Biochemist: The target is an archaeal histone family protein.

Target sequence: MPQQRKTHIIPRAPVARILLRAGAERVSKDAVSTFSEVLQELGEQIAQKASRIARHSGRKTVHEEDIKLAAK

Starting minibinder: SKKAEEKAAAKLAELLAEMKEEVVEIVIKVFKKNDDDDDDDEEIVEEINEELEPAAERYFKKFEKIVDEADKEAKS

The predicted pose of the binder on its target:
């Protein structure tokens, strides 16, 4: 159940493939929304990882270094 | 036409790297802005997404321009 719901209707892993397909025809609002969702998921994952890194280090405050480490 | 596709692929790779760097910068900005304990994780994520929405639109226009230029070169 979580694995199927997690993948969504439009897979996010092949962002470049989706963007290339959109460029073969005129770009629609749906293609822009899909691109935005991929960026938002990336930002959410980085933020969540950075919060876990700070907590693991015994801190409440997320530091810039936590965020950079989470983005690696 | 093969050269045009390789050139476009290189530009797309650079664009994706630029996008990741901006996402990181936005996340840093939002955490610095919300340094107190009043905000929960969902509010922080919402603010990140609000900052990302106009950025995604800008990057999509750059992507579209790269692909359009490659298509024009392939037809020439």
């Amino acid at each position: 159940m979580p694995q199927q719901r997690k993948t969504h209707i439009i897979p996010r892993a092949p962002v470049a493939r989706i963007l290339l397909r959109a460029g073969a025809e005129r770009v629609s609002k749906d293609a822009v929304s899909t691109f935005s969702e991929v960026l938002q998921e990336l930002g959410e994952q980085i933020a969540q990882k950075a919060s876990r890194i700070a907590r693991h280090s015994g801190r409440k405050t997320v530091h810039e270094e936590d965020i950079k480490l989470a983005a690696k | 036409s093969k050269k045009a596709e390789e050139k476009a692929a290189a530009k797309l790779a650079e664009l994706l790297a630029e996008m990741k760097e901006e996402v990181v910068e936005i996340v840093i900005k939002v955490f610095k802005k919300n340094d107190d304990d009043d905000d929960d994780d969902e509010e922080i994520v919402e603010e990140i997404n609000e900052e990302l929405e106009p950025a995604a639109e800008r990057y999509f226009k750059k992507f579209e321009k790269i692909v359009d230029e490659a298509d024009k070169e392939a037809k020439s």

All structures and outcomes discussed here are a model's predictions, plausible but not confirmed by measurement. What does Met19Gln do to the binder?

Structural biologist: It is expected to reduce affinity. Met19, in the binder's first helix, rests against target Phe35 and Leu39, and the mutant has no reliable binding position. A polar amide probably suits that greasy patch poorly.

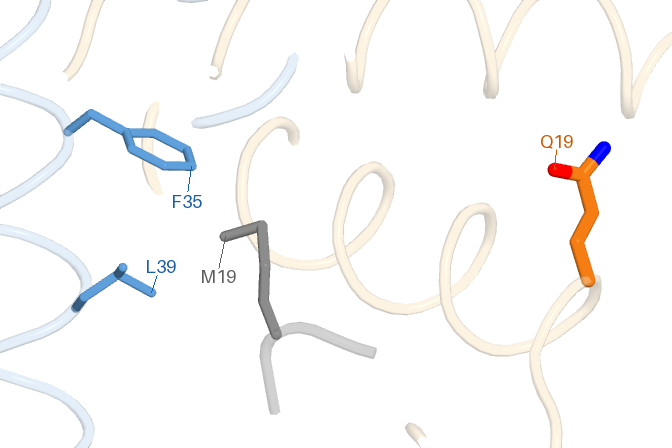
Met19Gln overlaid on the earlier pose, with the old side chain gray, the new one orange, and target Phe35 and Leu39 blue. The close-ups each come from a single predicted structure, whose polar contacts are dashed; only those that persist from model to model count as bonds in the text.

Biochemist: What about Ala13Lys + Asn49Lys?

Structural biologist: This mutant scores above the start and becomes the incumbent. In the second helix, Asn49 touches target Gln40. Lys49 keeps that contact, adds a backbone hydrogen bond to it, and forms a salt bridge with target Glu44. Position 13 has no stable contact either way, so the charge pairing is a plausible cause, though neither change is tested alone.

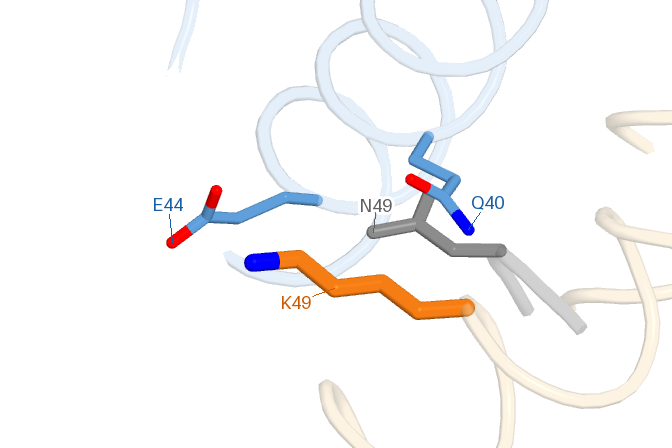
Asn49Lys with target Gln40 and Glu44.

Biochemist: How does Asp37Lys + Ala56Lys compare?

Structural biologist: Predicted binding is weaker. In the incumbent, loop residue Asp37 touches target Lys60, and Ala56 in the second helix meets target Ser36. The mutant cannot be placed with confidence. Charge repulsion at 37 or crowding at 56 could be responsible.

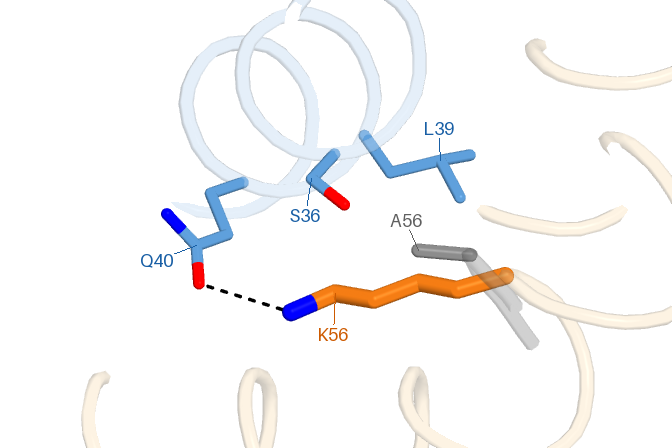
Ala56Lys with target Ser36, Leu39 and Gln40.

Biochemist: And Ala56Tyr alone?

Structural biologist: It scores below the incumbent. Alanine fits against target Ser36, whereas tyrosine leaves the docking uncertain. Taken with the lysine mutant, this suggests there is little room here.

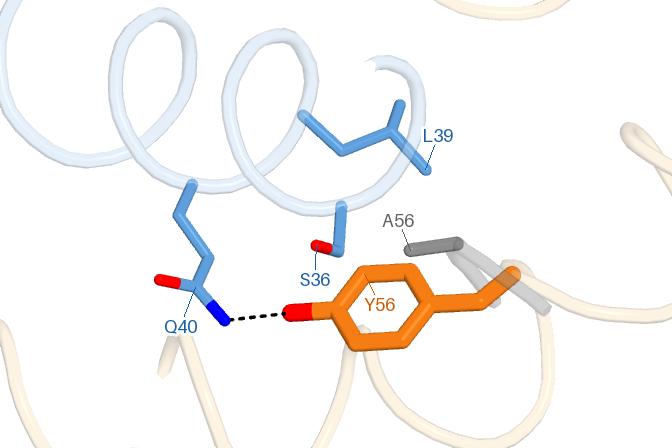
Ala56Tyr with target Ser36, Leu39 and Gln40.

Biochemist: What happens with Ile28Gln?

Structural biologist: The change is expected to reduce affinity. Ile28, in the first helix, lies against target Glu64 and Ile67, and no dependable complex emerges with glutamine. The hydrophobic contact with Ile67 probably matters.

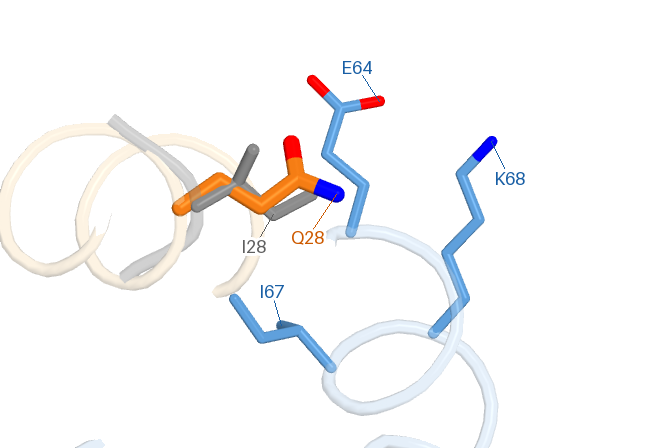
Ile28Gln with target Glu64, Ile67 and Lys68.

Biochemist: And Ile28Phe + Lys49Gln?

Structural biologist: Predicted binding is far weaker, with no clear bound arrangement. Phenylalanine may be too bulky for isoleucine's place beside target Ile67, and neutral glutamine cannot keep the salt bridge to target Glu44. Their shares of the loss cannot be separated.

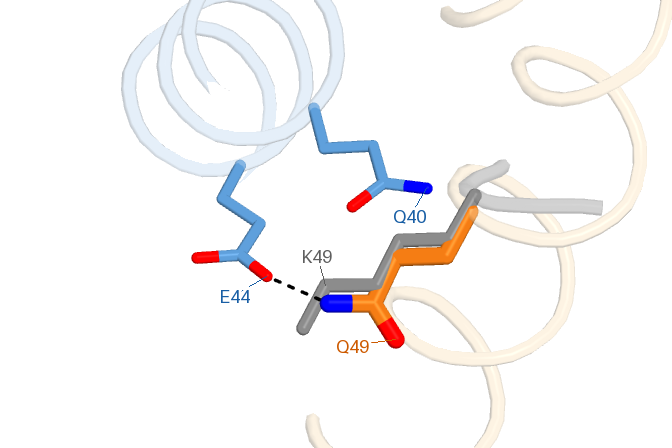
Lys49Gln with target Gln40 and Glu44.

Biochemist: How does Leu12Met + Phe31Glu + Asp37Leu + Lys49Leu fare?

Structural biologist: It scores far below the incumbent, and its placement is uncertain. Binder Leu12 only grazes target Ala16, and Asp37 touches target Lys60, but Phe31 nestles against target Ala47, Val62 and Ile67. Glutamate would put a charge in that hydrophobic patch, while Leu49 gives up the salt bridge. Both are suspects, though no change is isolated.

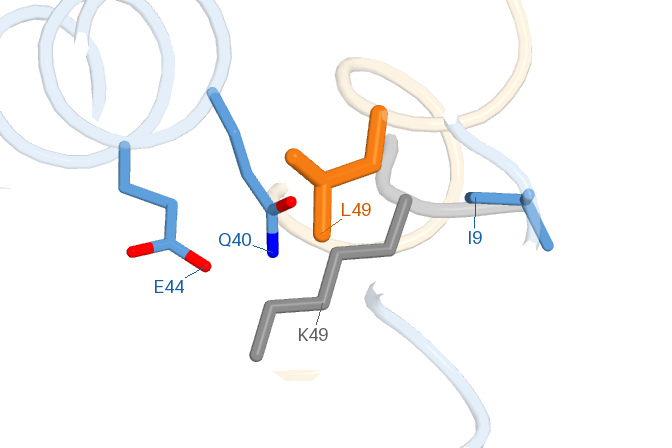
Lys49Leu with target Ile9, Gln40 and Glu44.

Biochemist: What does Phe60Met do?

Structural biologist: Predicted binding is about the same, so the incumbent stays. Phe60, in the second helix, contacts target Val27, Ala31, Val32 and Phe35. Methionine keeps only Val32 and Phe35, and the binder shifts position. The aromatic ring seems dispensable.

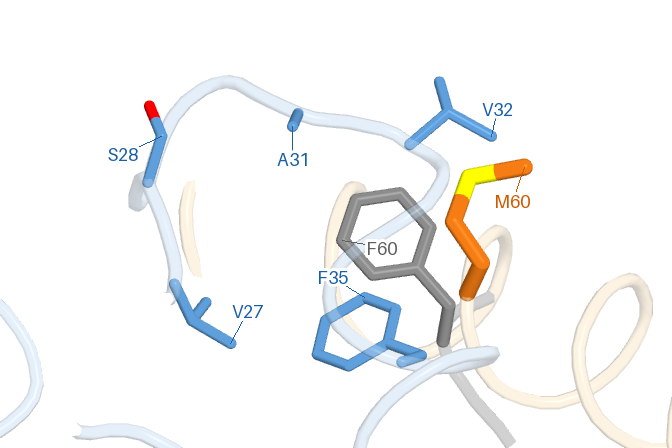
Phe60Met with target Val27, Ala31, Val32 and Phe35.

Biochemist: And Phe60Ala?

Structural biologist: It is expected to enhance affinity greatly, and this mutant becomes the incumbent. Of the ring's target partners, alanine touches just Ala31 and Val32, so the contacts alone don't explain the gain. Perhaps a small side chain lets the helix settle in a way that neither phenylalanine nor methionine allows.

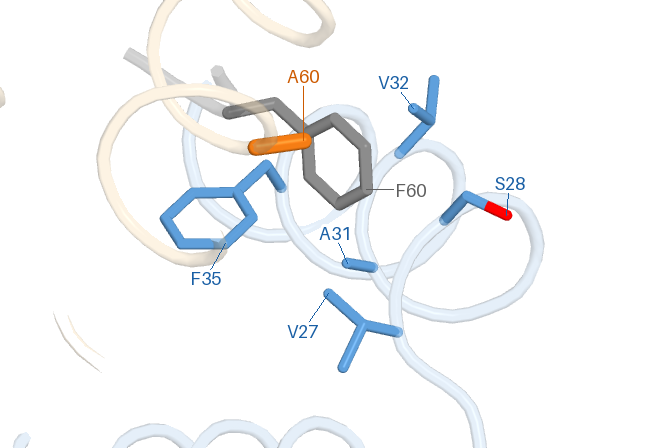
Phe60Ala with target Val27, Ala31, Val32 and Phe35.

Biochemist: What about Ile48Ala?

Structural biologist: Predicted binding is much weaker. Ile48, in the second helix, covers target Gly43, and with alanine the binder finds no convincing seat. Glycine has no side chain, so it probably leaves a hollow that the binder needs bulk to fill.

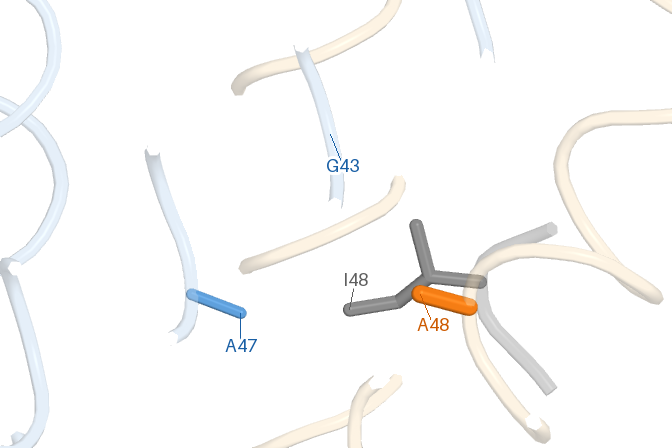
Ile48Ala with target Gly43 and Ala47.

Biochemist: How does Lys20Thr + Glu57Ala compare?

Structural biologist: It scores about level with the incumbent and is not kept. Binder Lys20 touches target Ala71 and hydrogen bonds to its backbone, whereas threonine merely brushes target Leu42. Position 57 grazes target Val32 either way. That hydrogen bond appears to contribute little.

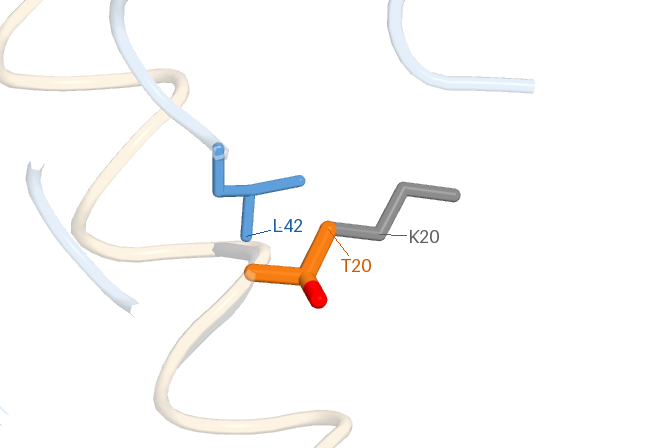
Lys20Thr with target Leu42, the old binder overlaid on the new pose.

Biochemist: What happens with Phe63Tyr?

Structural biologist: Predicted binding is stronger, and the change is carried forward. Both rings, late in the second helix, lie against target Leu19 and Phe35. The added hydroxyl may suit a partly exposed edge of the interface, but the unchanged contacts offer no explanation.

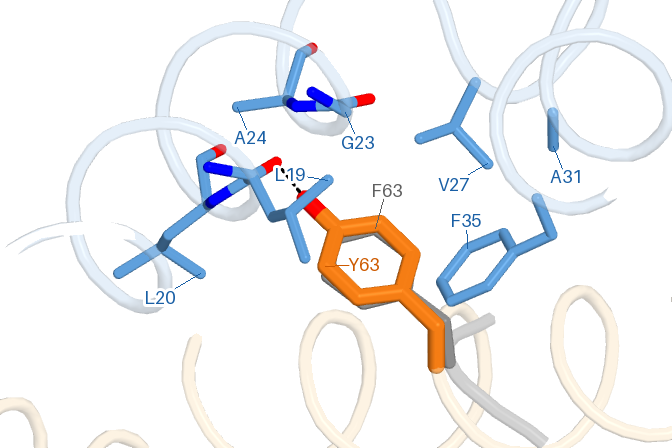
Phe63Tyr with nearby target residues, including Leu19, Val27 and Phe35.

Biochemist: And Ala10Lys?

Structural biologist: Expected affinity is essentially unchanged, so alanine stays. Neither residue at this early position in the first helix makes lasting contact with the target.

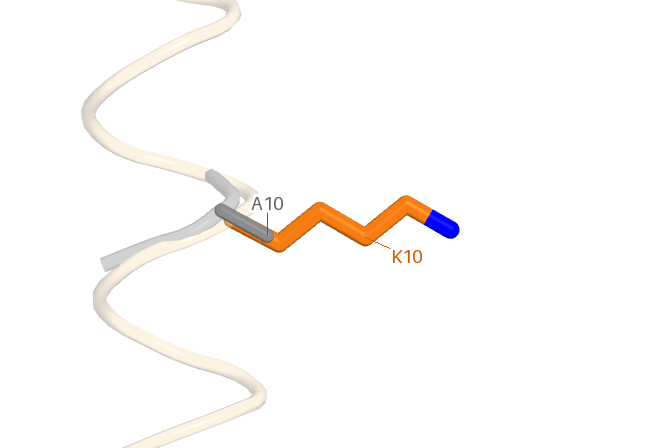
Ala10Lys, with no target residue near enough to draw.

Biochemist: What does Phe31Leu + Leu52Phe do?

Structural biologist: The pair is expected to reduce affinity sharply. In the incumbent, Phe31 meets target Ala47, Val62 and Ile67, and Leu52 meets target Leu39; the mutant has no trustworthy fit. Leucine may underfill one site, or phenylalanine overfill the other. Staying hydrophobic is apparently not enough.

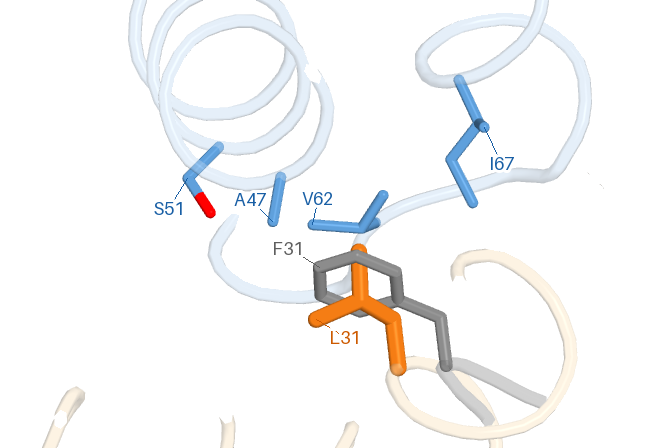
Phe31Leu with target Ala47, Ser51, Val62 and Ile67.

Biochemist: How does Leu16Ala + Asp41Leu + Val45Ile + Ala56Gly fare?

Structural biologist: It scores above the incumbent and replaces it. Early in the second helix, Asp41 hardly reaches target Ser51, while Leu41 lies against both Ser51 and Gln48. Ile45 keeps valine's contact with target Glu44 and also reaches Gln48. Position 16 still touches target Val15, and Gly56 only skims the surface where alanine meets target Phe35 and Ser36.

Elsewhere, binder Val23 gains target Leu39 and binder Leu52 gains target Gln40, while binder Glu53 loses hydrogen bonds to target Ser36 and Gln40. Added packing may outweigh the losses, but no single change can take the credit.

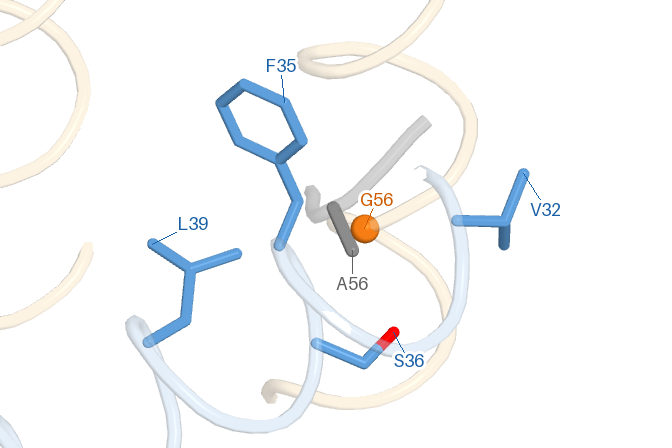
Ala56Gly with target Val32, Phe35, Ser36 and Leu39.

Biochemist: What about Leu41Ile?

Structural biologist: Predicted binding holds about steady, and leucine stays. Isoleucine trades the packing against target Gln48 and Ser51 for light contact with Ala47 and Ser51, so leucine's exact fit seems unnecessary.

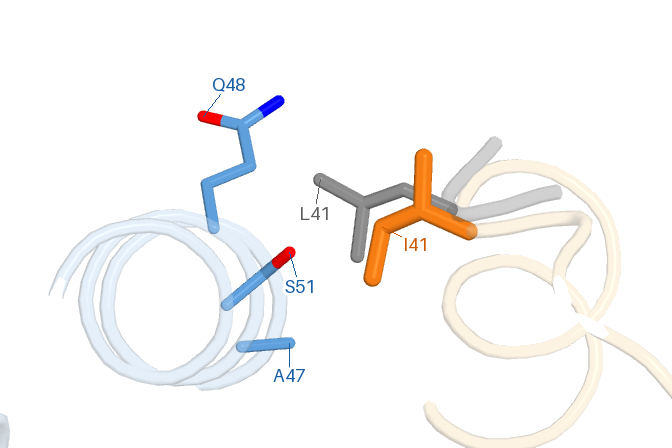
Leu41Ile with target Ala47, Gln48 and Ser51.

Biochemist: And Ala16Leu + Lys20Thr?

Structural biologist: This mutant roughly ties with the incumbent and is set aside. Binder position 16 exchanges target Val15 for a glancing contact with Ile18. Thr20 loses the hydrogen bond to target Ala71 and only brushes Leu42. Both positions appear tolerant.

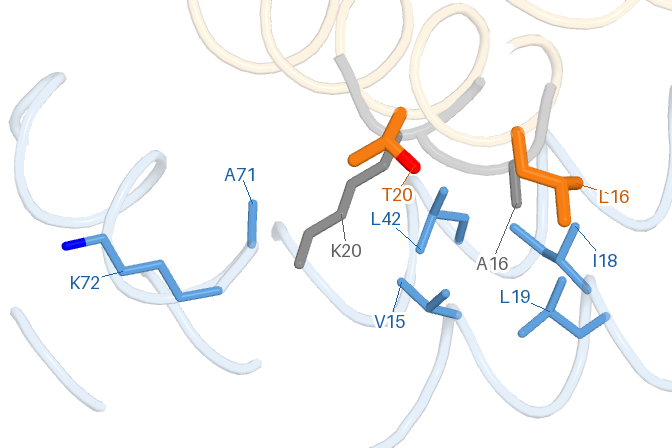
Ala16Leu + Lys20Thr with target residues including Val15, Ile18, Leu42 and Ala71.

Biochemist: What happens with Ala55Leu + Tyr63Ile?

Structural biologist: It scores far below the incumbent. Position 55 grazes target Leu39 either way. Tyr63 by now spans target Ala22, Val27 and Phe35, but isoleucine reaches only Phe35. Binder Val23 and Leu52 also lose target Leu39, and binder Lys20 loses target Leu42. Removing the ring may loosen the wider interface, although Leu55 could contribute.

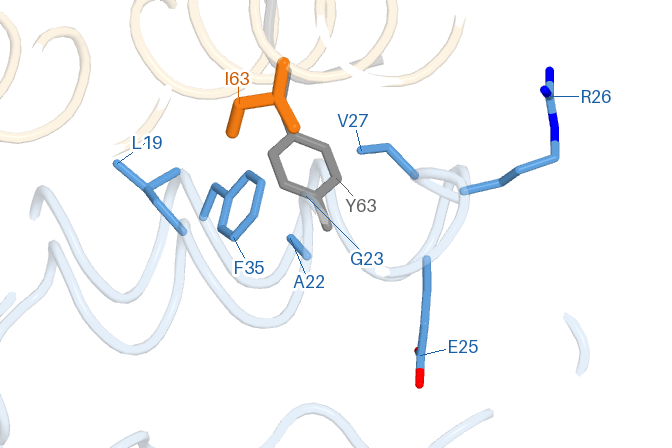
Tyr63Ile with target residues including Leu19, Ala22, Val27 and Phe35.

Biochemist: How does Lys49Arg compare?

Structural biologist: No real difference in affinity is expected, so lysine stays. Arginine packs less against target Glu44 but keeps the salt bridge, along with the backbone hydrogen bond to target Gln40. Either positive side chain seems to serve.

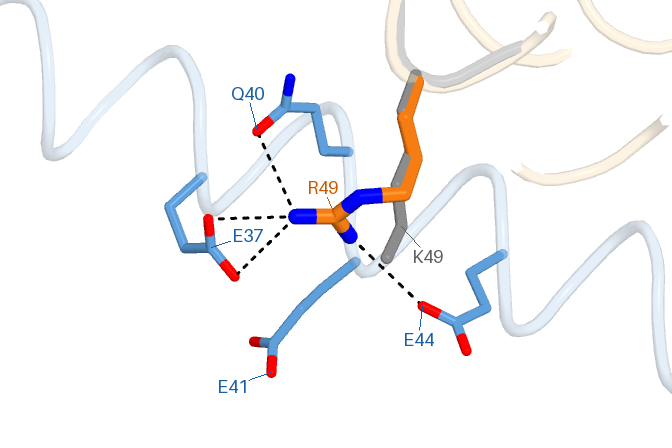
Lys49Arg with target Glu37, Gln40, Glu41 and Glu44, the old binder overlaid on the new pose.

Biochemist: Which design is best overall?

Structural biologist: The one carrying Ala13Lys + Leu16Ala + Asp41Leu + Val45Ile + Asn49Lys + Ala56Gly + Phe60Ala + Phe63Tyr. Its predicted binding is far stronger than the starting design's, and its interface is modelled with confidence.

Final sequence: SKKAEEKAAAKLKELAAEMKEEVVEIVIKVFKKNDDDDDDLEEIIEEIKEELEPAGERYAKKYEKIVDEADKEAKS

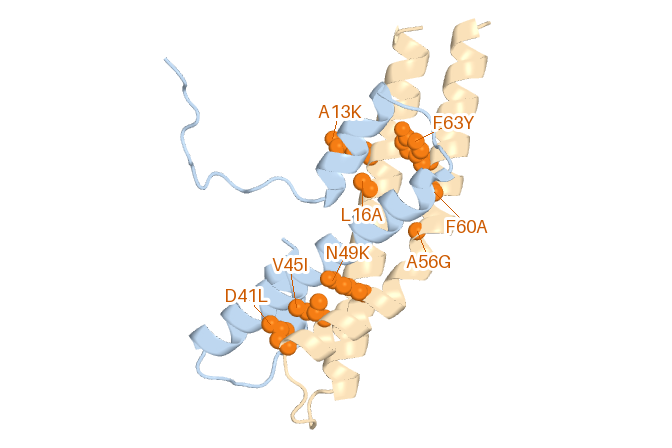
The final complex, with the target pale blue, the binder pale orange, and side chains that differ from the start as orange spheres.

Biochemist: So what does this target want from a binder?

Structural biologist: The predictions favor two helices presenting a hydrophobic face of well-matched sizes. On the first, Met19 covers target Phe35 and Leu39, while Ile28 and Phe31 gather around target Ile67. On the second, Ile48 covers target Gly43, Leu52 meets target Leu39, and an aromatic ring at 63, preferably tyrosine, lies by target Phe35.

They also favor small residues at binder positions 56 and 60, with alanine at 60 giving the clearest gain. A positive charge at 49, facing target Glu44, and aliphatic side chains at 41 and 45 look useful, though that evidence comes mainly from combined changes. Binder positions 10, 16 and 20 appear more forgiving.

The predictions argue against polar or charged residues at 19, 28 and 31, bulk at 56, and trimming Ile48. Even swaps between hydrophobic residues need care, because this target seems to want bulk over its hollows and little where the helices pass close together.